# Nanobody substitutions against an ATP cone domain

The target is an ATP cone domain-containing protein from Eubacteriales: MEKIIKRDGSIERFSKAKIEDAVYKSTINSENGIDKKLGKEIAKKVEEIFKSKQKVLTVEEIQDLVEVLLMESDRKDVAKHYIEKKELV

The starting binder is a nanobody (VHH): QVQLQESGGGLVQAGGSLRLSCAASGRTSSLSAMGWFRQAPGKEREFVATVLLIFDYLVYADFVKGRFTLSRDNAKNMVYLQMNSLKPEDTAVYYCGAMRRFSGLFAAERYDYWGQGTQVTVSS

Here is the predicted structure of the unmutated complex.
Amino acid sequence: MEKIIKRDGSIERFSKAKIEDAVYKSTINSENGIDKKLGKEIAKKVEEIFKSKQKVLTVEEIQDLVEVLLMESDRKDVAKHYIEKKELV
Amino acid sequence: QVQLQESGGGLVQAGGSLRLSCAASGRTSSLSAMGWFRQAPGKEREFVATVLLIFDYLVYADFVKGRFTLSRDNAKNMVYLQMNSLKPEDTAVYYCGAMRRFSGLFAAERYDYWGQGTQVTVSS
């Protein structure tokens, strides 16, 4: 059950790499600096949670989970940048 | 459309324990998160703990990690907060909150439904 539903209703394979990249990009201008490891940690946690539910999730649900995991981390500055990109659509 | 009712508050000595309960009724299937905030006199409501319902993912404020445990009974639409090792600083009115559309679970203004609150008083 490693598929997600995009906003337009289409189905896409779950990709840890996309999560890693999105988190990494959010670190680039963040107050506490660039961090490539954070994205890998977040993507791994998302995958573990996703697999435990055995459900098809929406992109929005994945993004919401990434936001929560970032806010729990030491990098709340990255969470702010990540949230801002969600709101810009 | 959703009603929340807290119970389990009271007076307890420092180091003691209390278990808070929140019963949800109404259109509870529309909820994305349920959890607890607290408010001491003269302060804003402060995030304590919440569960992201679709993920069964528990989130705690830093100040309560290791002392409070959030749990739920999905069949009864109940959320529980087990509070151990209580301190006088934990004295507050505890509110159960619920969110329809997930959007920033740490901010009280993002929650759509609230209970009336239950008083927790921790004496030294």

The site is a largely helical surface where target I49, L57, L65, V68, L69 and M71 form a hydrophobic patch, bordered by acidic E61, D64 and E72. The nanobody meets it with its CDR2 and CDR3 loops. Numbering runs sequentially along each chain and follows no antibody scheme.

All structures and binding outcomes here come from computation, not from laboratory measurement. Each variant is made from, and compared with, the template: the best design so far.

## 1. Y57→V/L58→E

In CDR2, binder Y57 lies against target I49, V68, L69 and E72 and hydrogen-bonds to E72, which binder L58 only grazes. What happens with valine and glutamate in their places?

Prediction: The variant is a poorer predicted binder, with no reliable pose. Valine lacks tyrosine's reach and hydroxyl, and glutamate brings negative charge near an acidic residue. Either could be responsible.

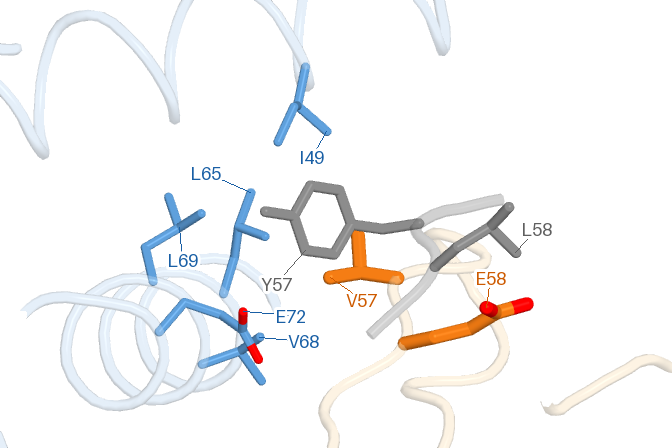
Y57→V/L58→E with target I49, L65, V68, L69 and E72, showing old side chains in gray, new ones in orange and target residues in blue. Each close-up shows one of several predicted models, with close polar atoms joined by dashes; only those that persist from model to model count as bonds in the text.

## 2. D56→E/L105→T

Binder D56 in CDR2 brushes target K53, while L105 in CDR3 rests on target V68. How do a longer acid and a small polar residue fare?

Prediction: They give a poorer predicted binder that cannot be placed confidently on the target. The contacts do not reveal which substitution does the harm.

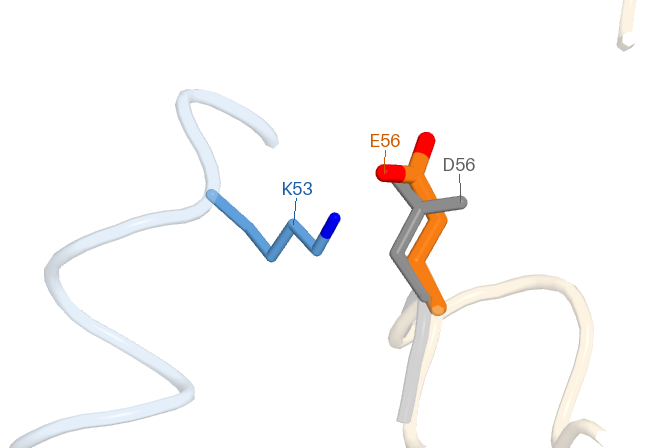
D56→E with target K53.

## 3. F106→L

Binder F106 in CDR3 packs against target M71. What does trading its ring for leucine do?

Prediction: The variant is a comparable predicted binder, and the template stays. L106 makes no lasting contact, binder L52 moves from target V68 to L65, and binder F55 picks up target K53. The ring appears dispensable.

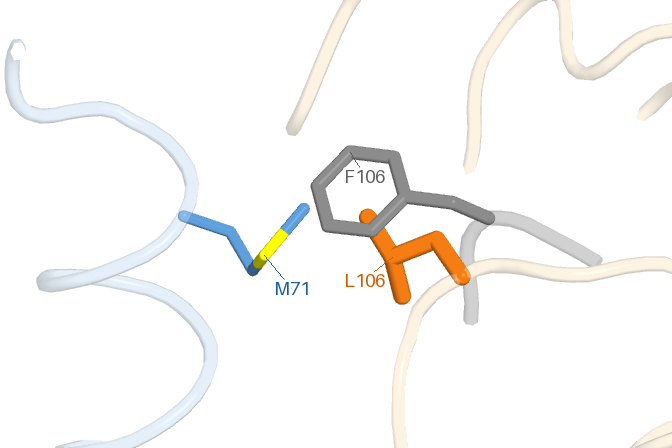
F106→L with target M71.

## 4. L58→P/G104→R

Binder L58 skims target E72, and G104 in CDR3 skims target E67. What follows from proline at the first and arginine at the second?

Prediction: This is a better predicted binder and becomes the template. R104 forms a salt bridge with target E87, lies against I83 and makes a backbone hydrogen bond to E67. Binder S103 gains a hydrogen bond to target E87, and F102 a backbone one to K86, while L52 exchanges target V68 for D64.

P58 still hardly meets the target. Arginine's long, positive side chain is therefore the likelier source of the gain, although proline may help by stiffening CDR2.

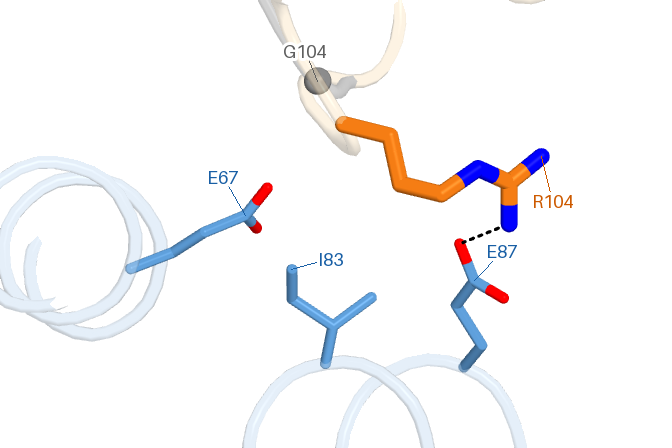
G104→R with target E67, I83 and E87.

## 5. I54→K/R104→N

Binder I54 in CDR2 touches target L57 and E61, and R104 engages target E67, I83 and E87. What if lysine and asparagine replace them?

Prediction: A poorer predicted binder results. K54 forms a salt bridge with target E61 but leaves L57. N104 holds no stable contact, and binder S103 loses its bond to target E87. The new charge pair probably cannot repay what CDR3 gives up, though neither substitution is tested alone.

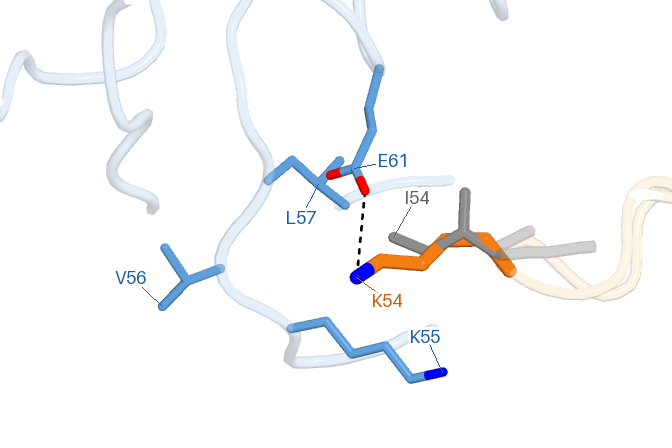
I54→K with target K55, V56, L57 and E61.

## 6. L52→Q

Binder L52 in CDR2 sits against target D64 and L65. How does glutamine, similar in size but polar, behave here?

Prediction: This one substitution makes a far poorer predicted binder, with no dependable pose. Burying an amide beside target L65 probably costs hydrogen bonds to water without replacing them.

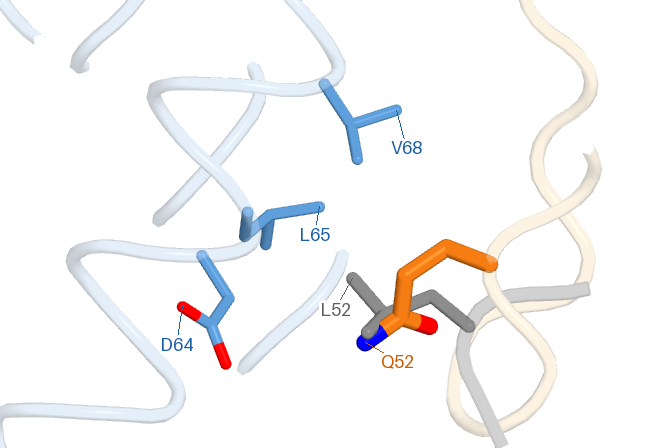
L52→Q with target D64, L65 and V68.

## 7. L52→R/F55→I

Binder L52 contacts target D64 and L65. Binder F55 covers target I49, K53, L57, E61 and L65, with a backbone hydrogen bond to K53. What do arginine and isoleucine do in these positions?

Prediction: The variant is a much poorer predicted binder, and its placement is uncertain. Arginine could in principle pair with target D64, but the glutamine result suggests that position 52 needs a nonpolar group. Removing the F55 ring may add to the loss.

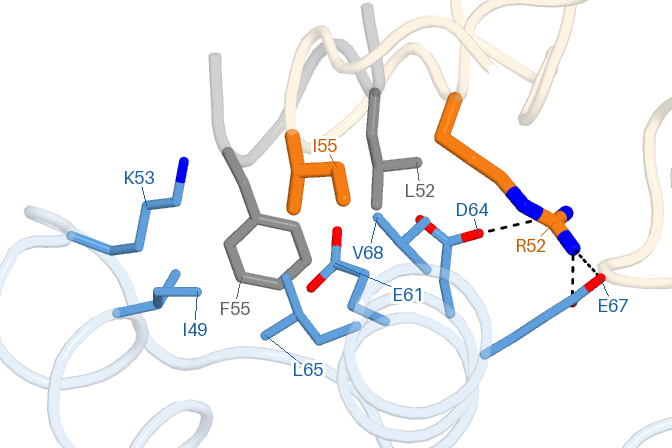
L52→R/F55→I with target I49, K53, E61, D64, L65, E67 and V68.

## 8. I54→V/F106→L

Binder I54 leans on target L57 and E61, and F106 on target M71. What comes of making both smaller while keeping them hydrophobic?

Prediction: The pair yields a better predicted binder, and both substitutions enter the template. V54 keeps only target E61, and L106 now reaches target M71. F106→L alone was neutral in an earlier template, which hints at valine or the combination, but the contacts do not explain the gain.

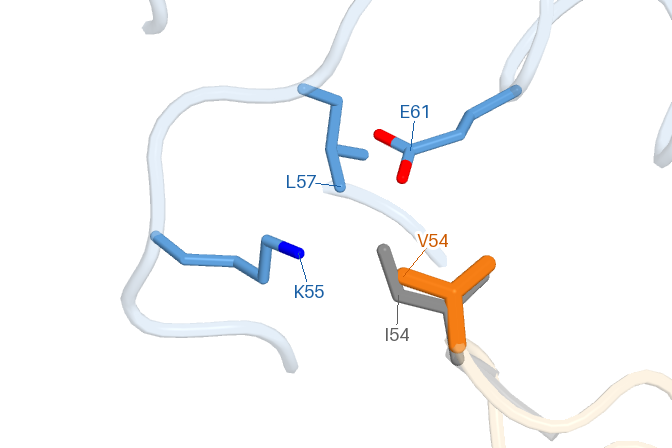
I54→V with target K55, L57 and E61.

## 9. R101→N/L105→R

In CDR3, binder R101 lightly touches target K86 and V89, and L105 does the same to target E67 and V68. What is the effect of removing one arginine and introducing another?

Prediction: The outcome is a far poorer predicted binder with no trustworthy pose. Such faint original contacts explain little. Altered loop shape or crowding by R105 is possible.

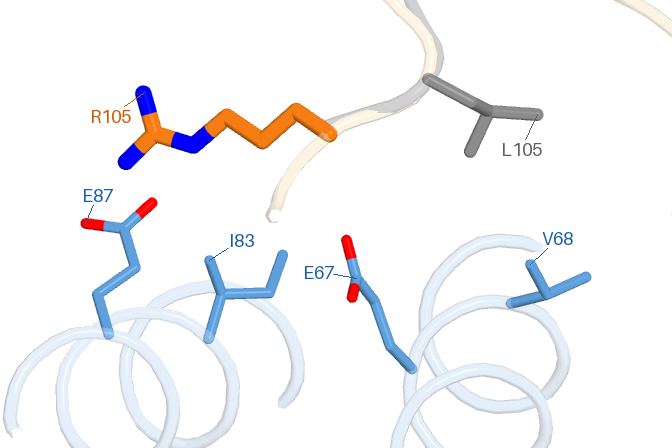
L105→R with target E67, V68, I83 and E87.

## 10. M99→R

Binder M99, early in CDR3, has no consistent contact with the target. What does arginine do there?

Prediction: It makes a much poorer predicted binder. R99 forms a salt bridge with target D64, but the pose shifts. Binder D62 pairs with target K76, while binder D56 loses its salt bridge to target K53, Y57 leaves target L69, and F102 leaves target E67. The new charge pairs seem to come at the cost of a better overall fit.

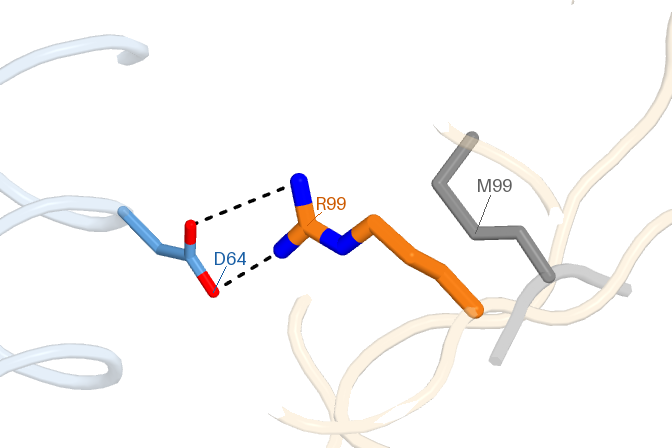
M99→R with target D64.

## 11. F55→R/R104→M

Binder F55 spans target I49, K53, L57, E61 and L65, while R104 contacts target E67, I83 and E87. What if the first gains a charge and the second loses one?

Prediction: This variant is a far poorer predicted binder, and no convincing pose emerges. Arginine puts charge on a mostly hydrophobic patch, and methionine cannot form the salt bridge to target E87. Both plausibly contribute.

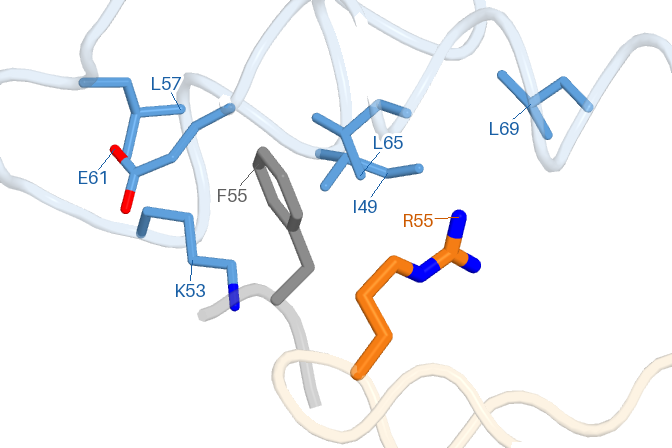
F55→R with target I49, K53, L57, E61, L65 and L69.

## 12. F55→V/L105→G

Binder F55 rests on target I49, K53, L57, E61 and L65, whereas L105 just grazes target E67 and V68. How does the design respond to shrinking both?

Prediction: It is about as good a predicted binder as the template, which is retained. V55 gives up target E61 and L65 but keeps I49, L57 and K53, including the backbone hydrogen bond. Binder V54 adds a backbone hydrogen bond to target K55, and G105 only brushes target E67. In this pairing, neither the ring nor the leucine seems essential.

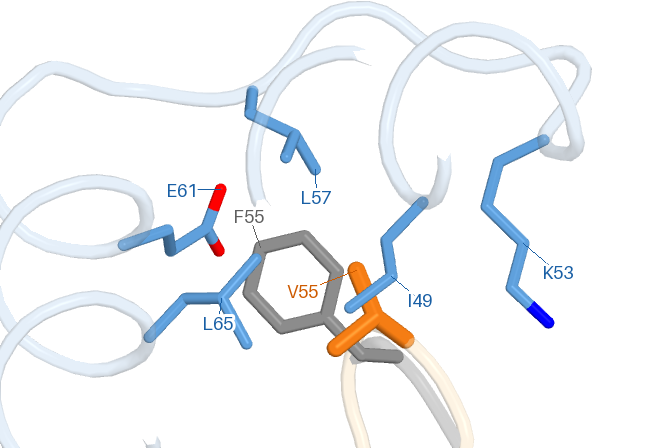
F55→V with target I49, K53, L57, E61 and L65.

## 13. L52→A

Binder L52 nestles against target D64 and L65. What happens with alanine, which is also nonpolar but much smaller?

Prediction: The variant is a far poorer predicted binder and lacks a reliable pose. Together with the glutamine result, this suggests that position 52 needs both hydrophobicity and enough bulk to fill the space.

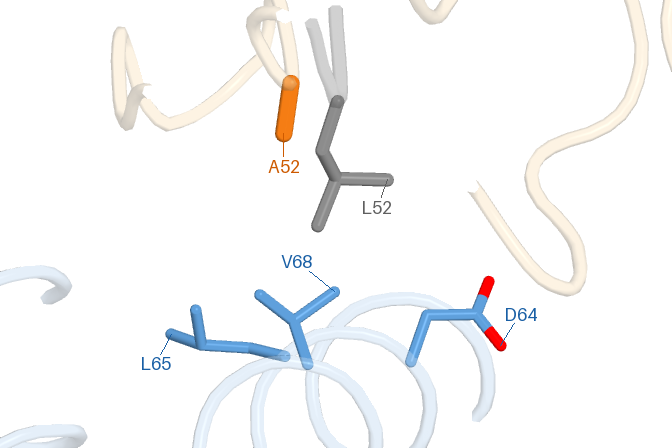
L52→A with target D64, L65 and V68.

## 14. F102→D/L105→Y

Binder F102 in CDR3 lies across target D64, E67 and V68, with a backbone hydrogen bond to K86. Binder L105 makes only glancing contact with target E67 and V68. How do aspartate and tyrosine fare?

Prediction: Together they give a much poorer predicted binder that cannot be confidently positioned. Aspartate removes a broad nonpolar face and sets an acid near target D64 and E67, a likely source of repulsion. Tyrosine's bulk may also interfere.

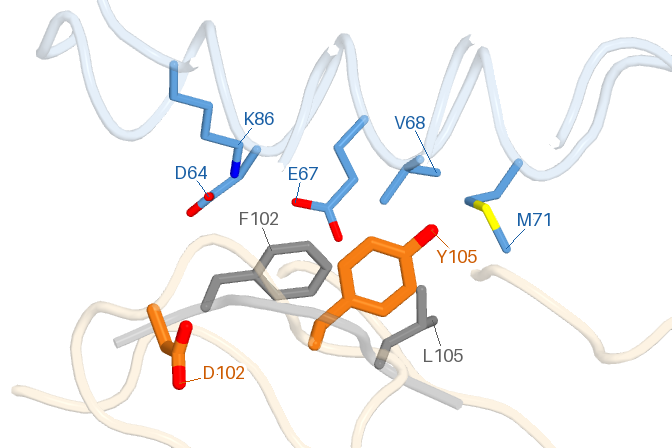
F102→D/L105→Y with target D64, E67, V68, M71 and K86.

## 15. A107→Q

Binder A107 in CDR3 makes no sustained contact with the target. What does glutamine change?

Prediction: The variant is a better predicted binder and takes over as the template. Q107 also stays clear of the target, so contacts do not account for the result. An indirect effect on the loop is possible.

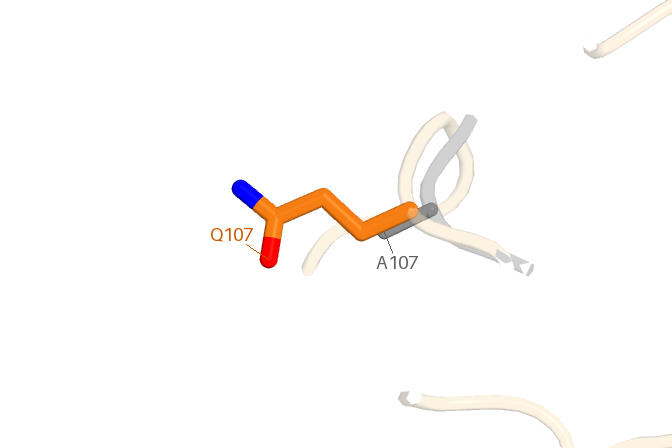
A107→Q, with no target residue close enough to be drawn.

## 16. M99→R/L105→G

Binder M99 has no lasting target contact, and L105 now skims target E67 and M71. What do arginine and glycine do together?

Prediction: They make a far poorer predicted binder. The pose shifts, with R99 forming a salt bridge and G105 a backbone hydrogen bond, both to target D64. Binder F102 picks up target R7 and T58, but L52 leaves target L65, and Y57 leaves target I49 and L69. M99→R is the likelier cause, since it moved the pose on its own.

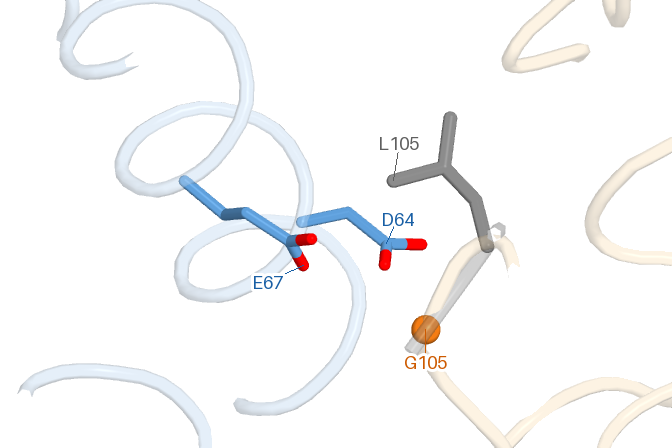
L105→G with target D64 and E67, with the old binder laid onto the new pose.

## 17. F55→V/M99→R

Binder F55 contacts target I49, K53, L57, E61 and L65, while M99 holds no steady contact. What comes of pairing valine with arginine?

Prediction: A much poorer predicted binder results, again in a shifted pose. V55 retains target I49, K53 and L57. Binder R99, R101 and R110 form salt bridges with target D64, E61 and E67 respectively, but F102 abandons target D64, E67 and V68 for T58. Once more, R99 seems to trade packing for charge pairs.

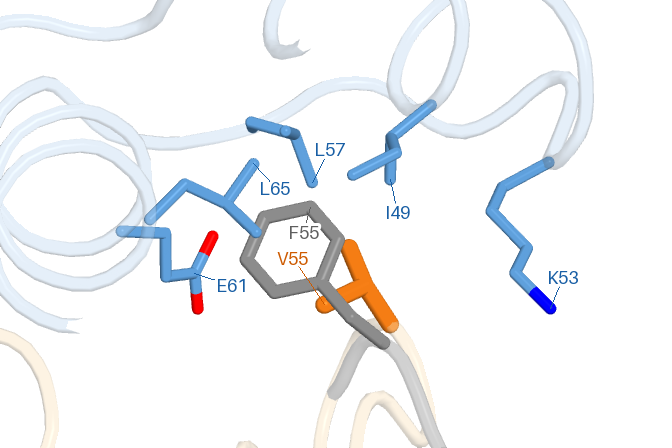
F55→V with target I49, K53, L57, E61 and L65.

## 18. F55→V/R100→G

Binder F55 packs against target I49, K53, L57, E61 and L65, and R100 in CDR3 has no stable target contact. What follows from valine and glycine here?

Prediction: This is a far poorer predicted binder. V55 keeps all of those partners except E61, and G100 stays off the target. However, binder F102 loses its backbone hydrogen bond to target K86, and L106 loses target M71. Since V55 was tolerated in variant 12, glycine may be loosening CDR3, though it is not tested alone.

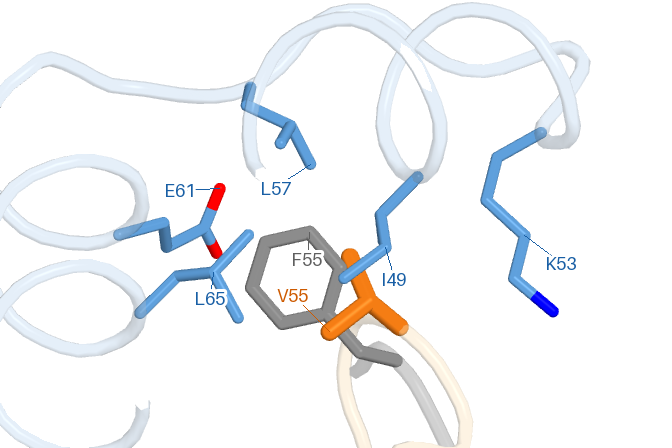
F55→V with target I49, K53, L57, E61 and L65.

## 19. R104→E

Binder R104 lies against target I83 and E87, with a salt bridge to E87 and a backbone hydrogen bond to E67. What does reversing its charge do?

Prediction: The variant is a much poorer predicted binder. E104 keeps target I83 and the backbone bond to E67 but loses E87, and binder F102 loses its bond to target K86. Repulsion probably replaces attraction, which supports a real role for the positive charge.

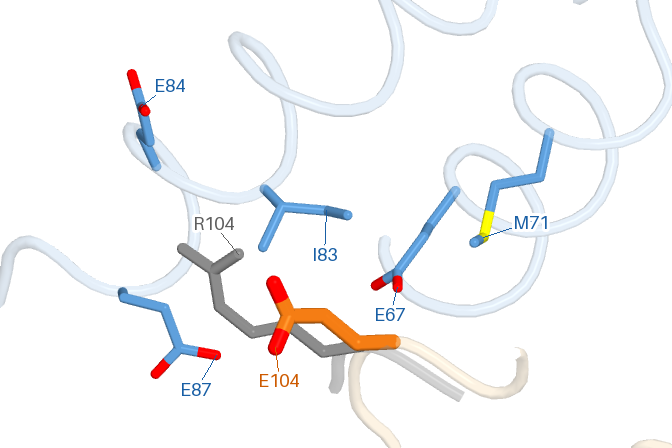
R104→E with target E67, M71, I83, E84 and E87.

## The final design

The best design is variant 15, carrying I54→V/L58→P/G104→R/F106→L/A107→Q: QVQLQESGGGLVQAGGSLRLSCAASGRTSSLSAMGWFRQAPGKEREFVATVLLVFDYPVYADFVKGRFTLSRDNAKNMVYLQMNSLKPEDTAVYYCGAMRRFSRLLQAERYDYWGQGTQVTVSS

It is a far better predicted binder than the starting nanobody, although its modelled interface is only moderately confident.

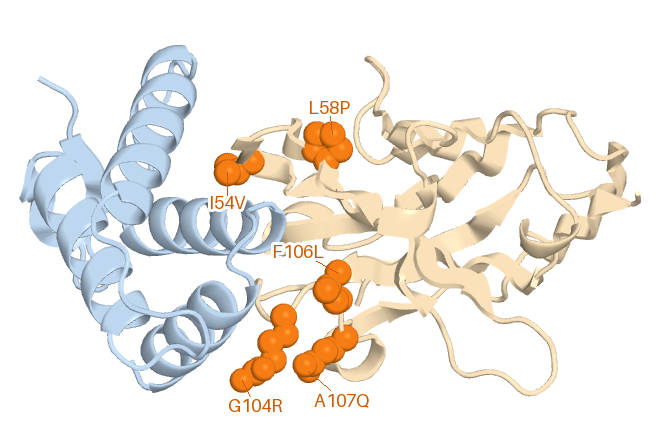
The final complex, with the target in pale blue, the binder in pale orange and side chains that differ from the start as orange spheres.

## What this target wants from a binder

The predictions favor hydrophobic cover from CDR2. Binder position 52 prefers leucine against target D64 and L65, and polar or very small replacements fare badly. Position 55 suits a nonpolar side chain near target I49 and L57, with valine able to stand in for phenylalanine in one pairing. Y57 bridges the hydrophobic patch and target E72, and looks worth keeping, though it is never changed alone.

In CDR3, they favor arginine at 104, reaching past target I83 to E87, with S103 hydrogen-bonding alongside. F102 supplies a nonpolar face over target D64, E67 and V68, although its role is not isolated either. Leucine suffices at 106, and glutamine at 107 helps without touching the target.

The predictions disfavor an acid at 104 and arginine at 99, and more tentatively an acid at 102, arginine at 55 and glycine at 100. On this acidic surface, an added salt bridge appears useful only when the hydrophobic packing stays in place.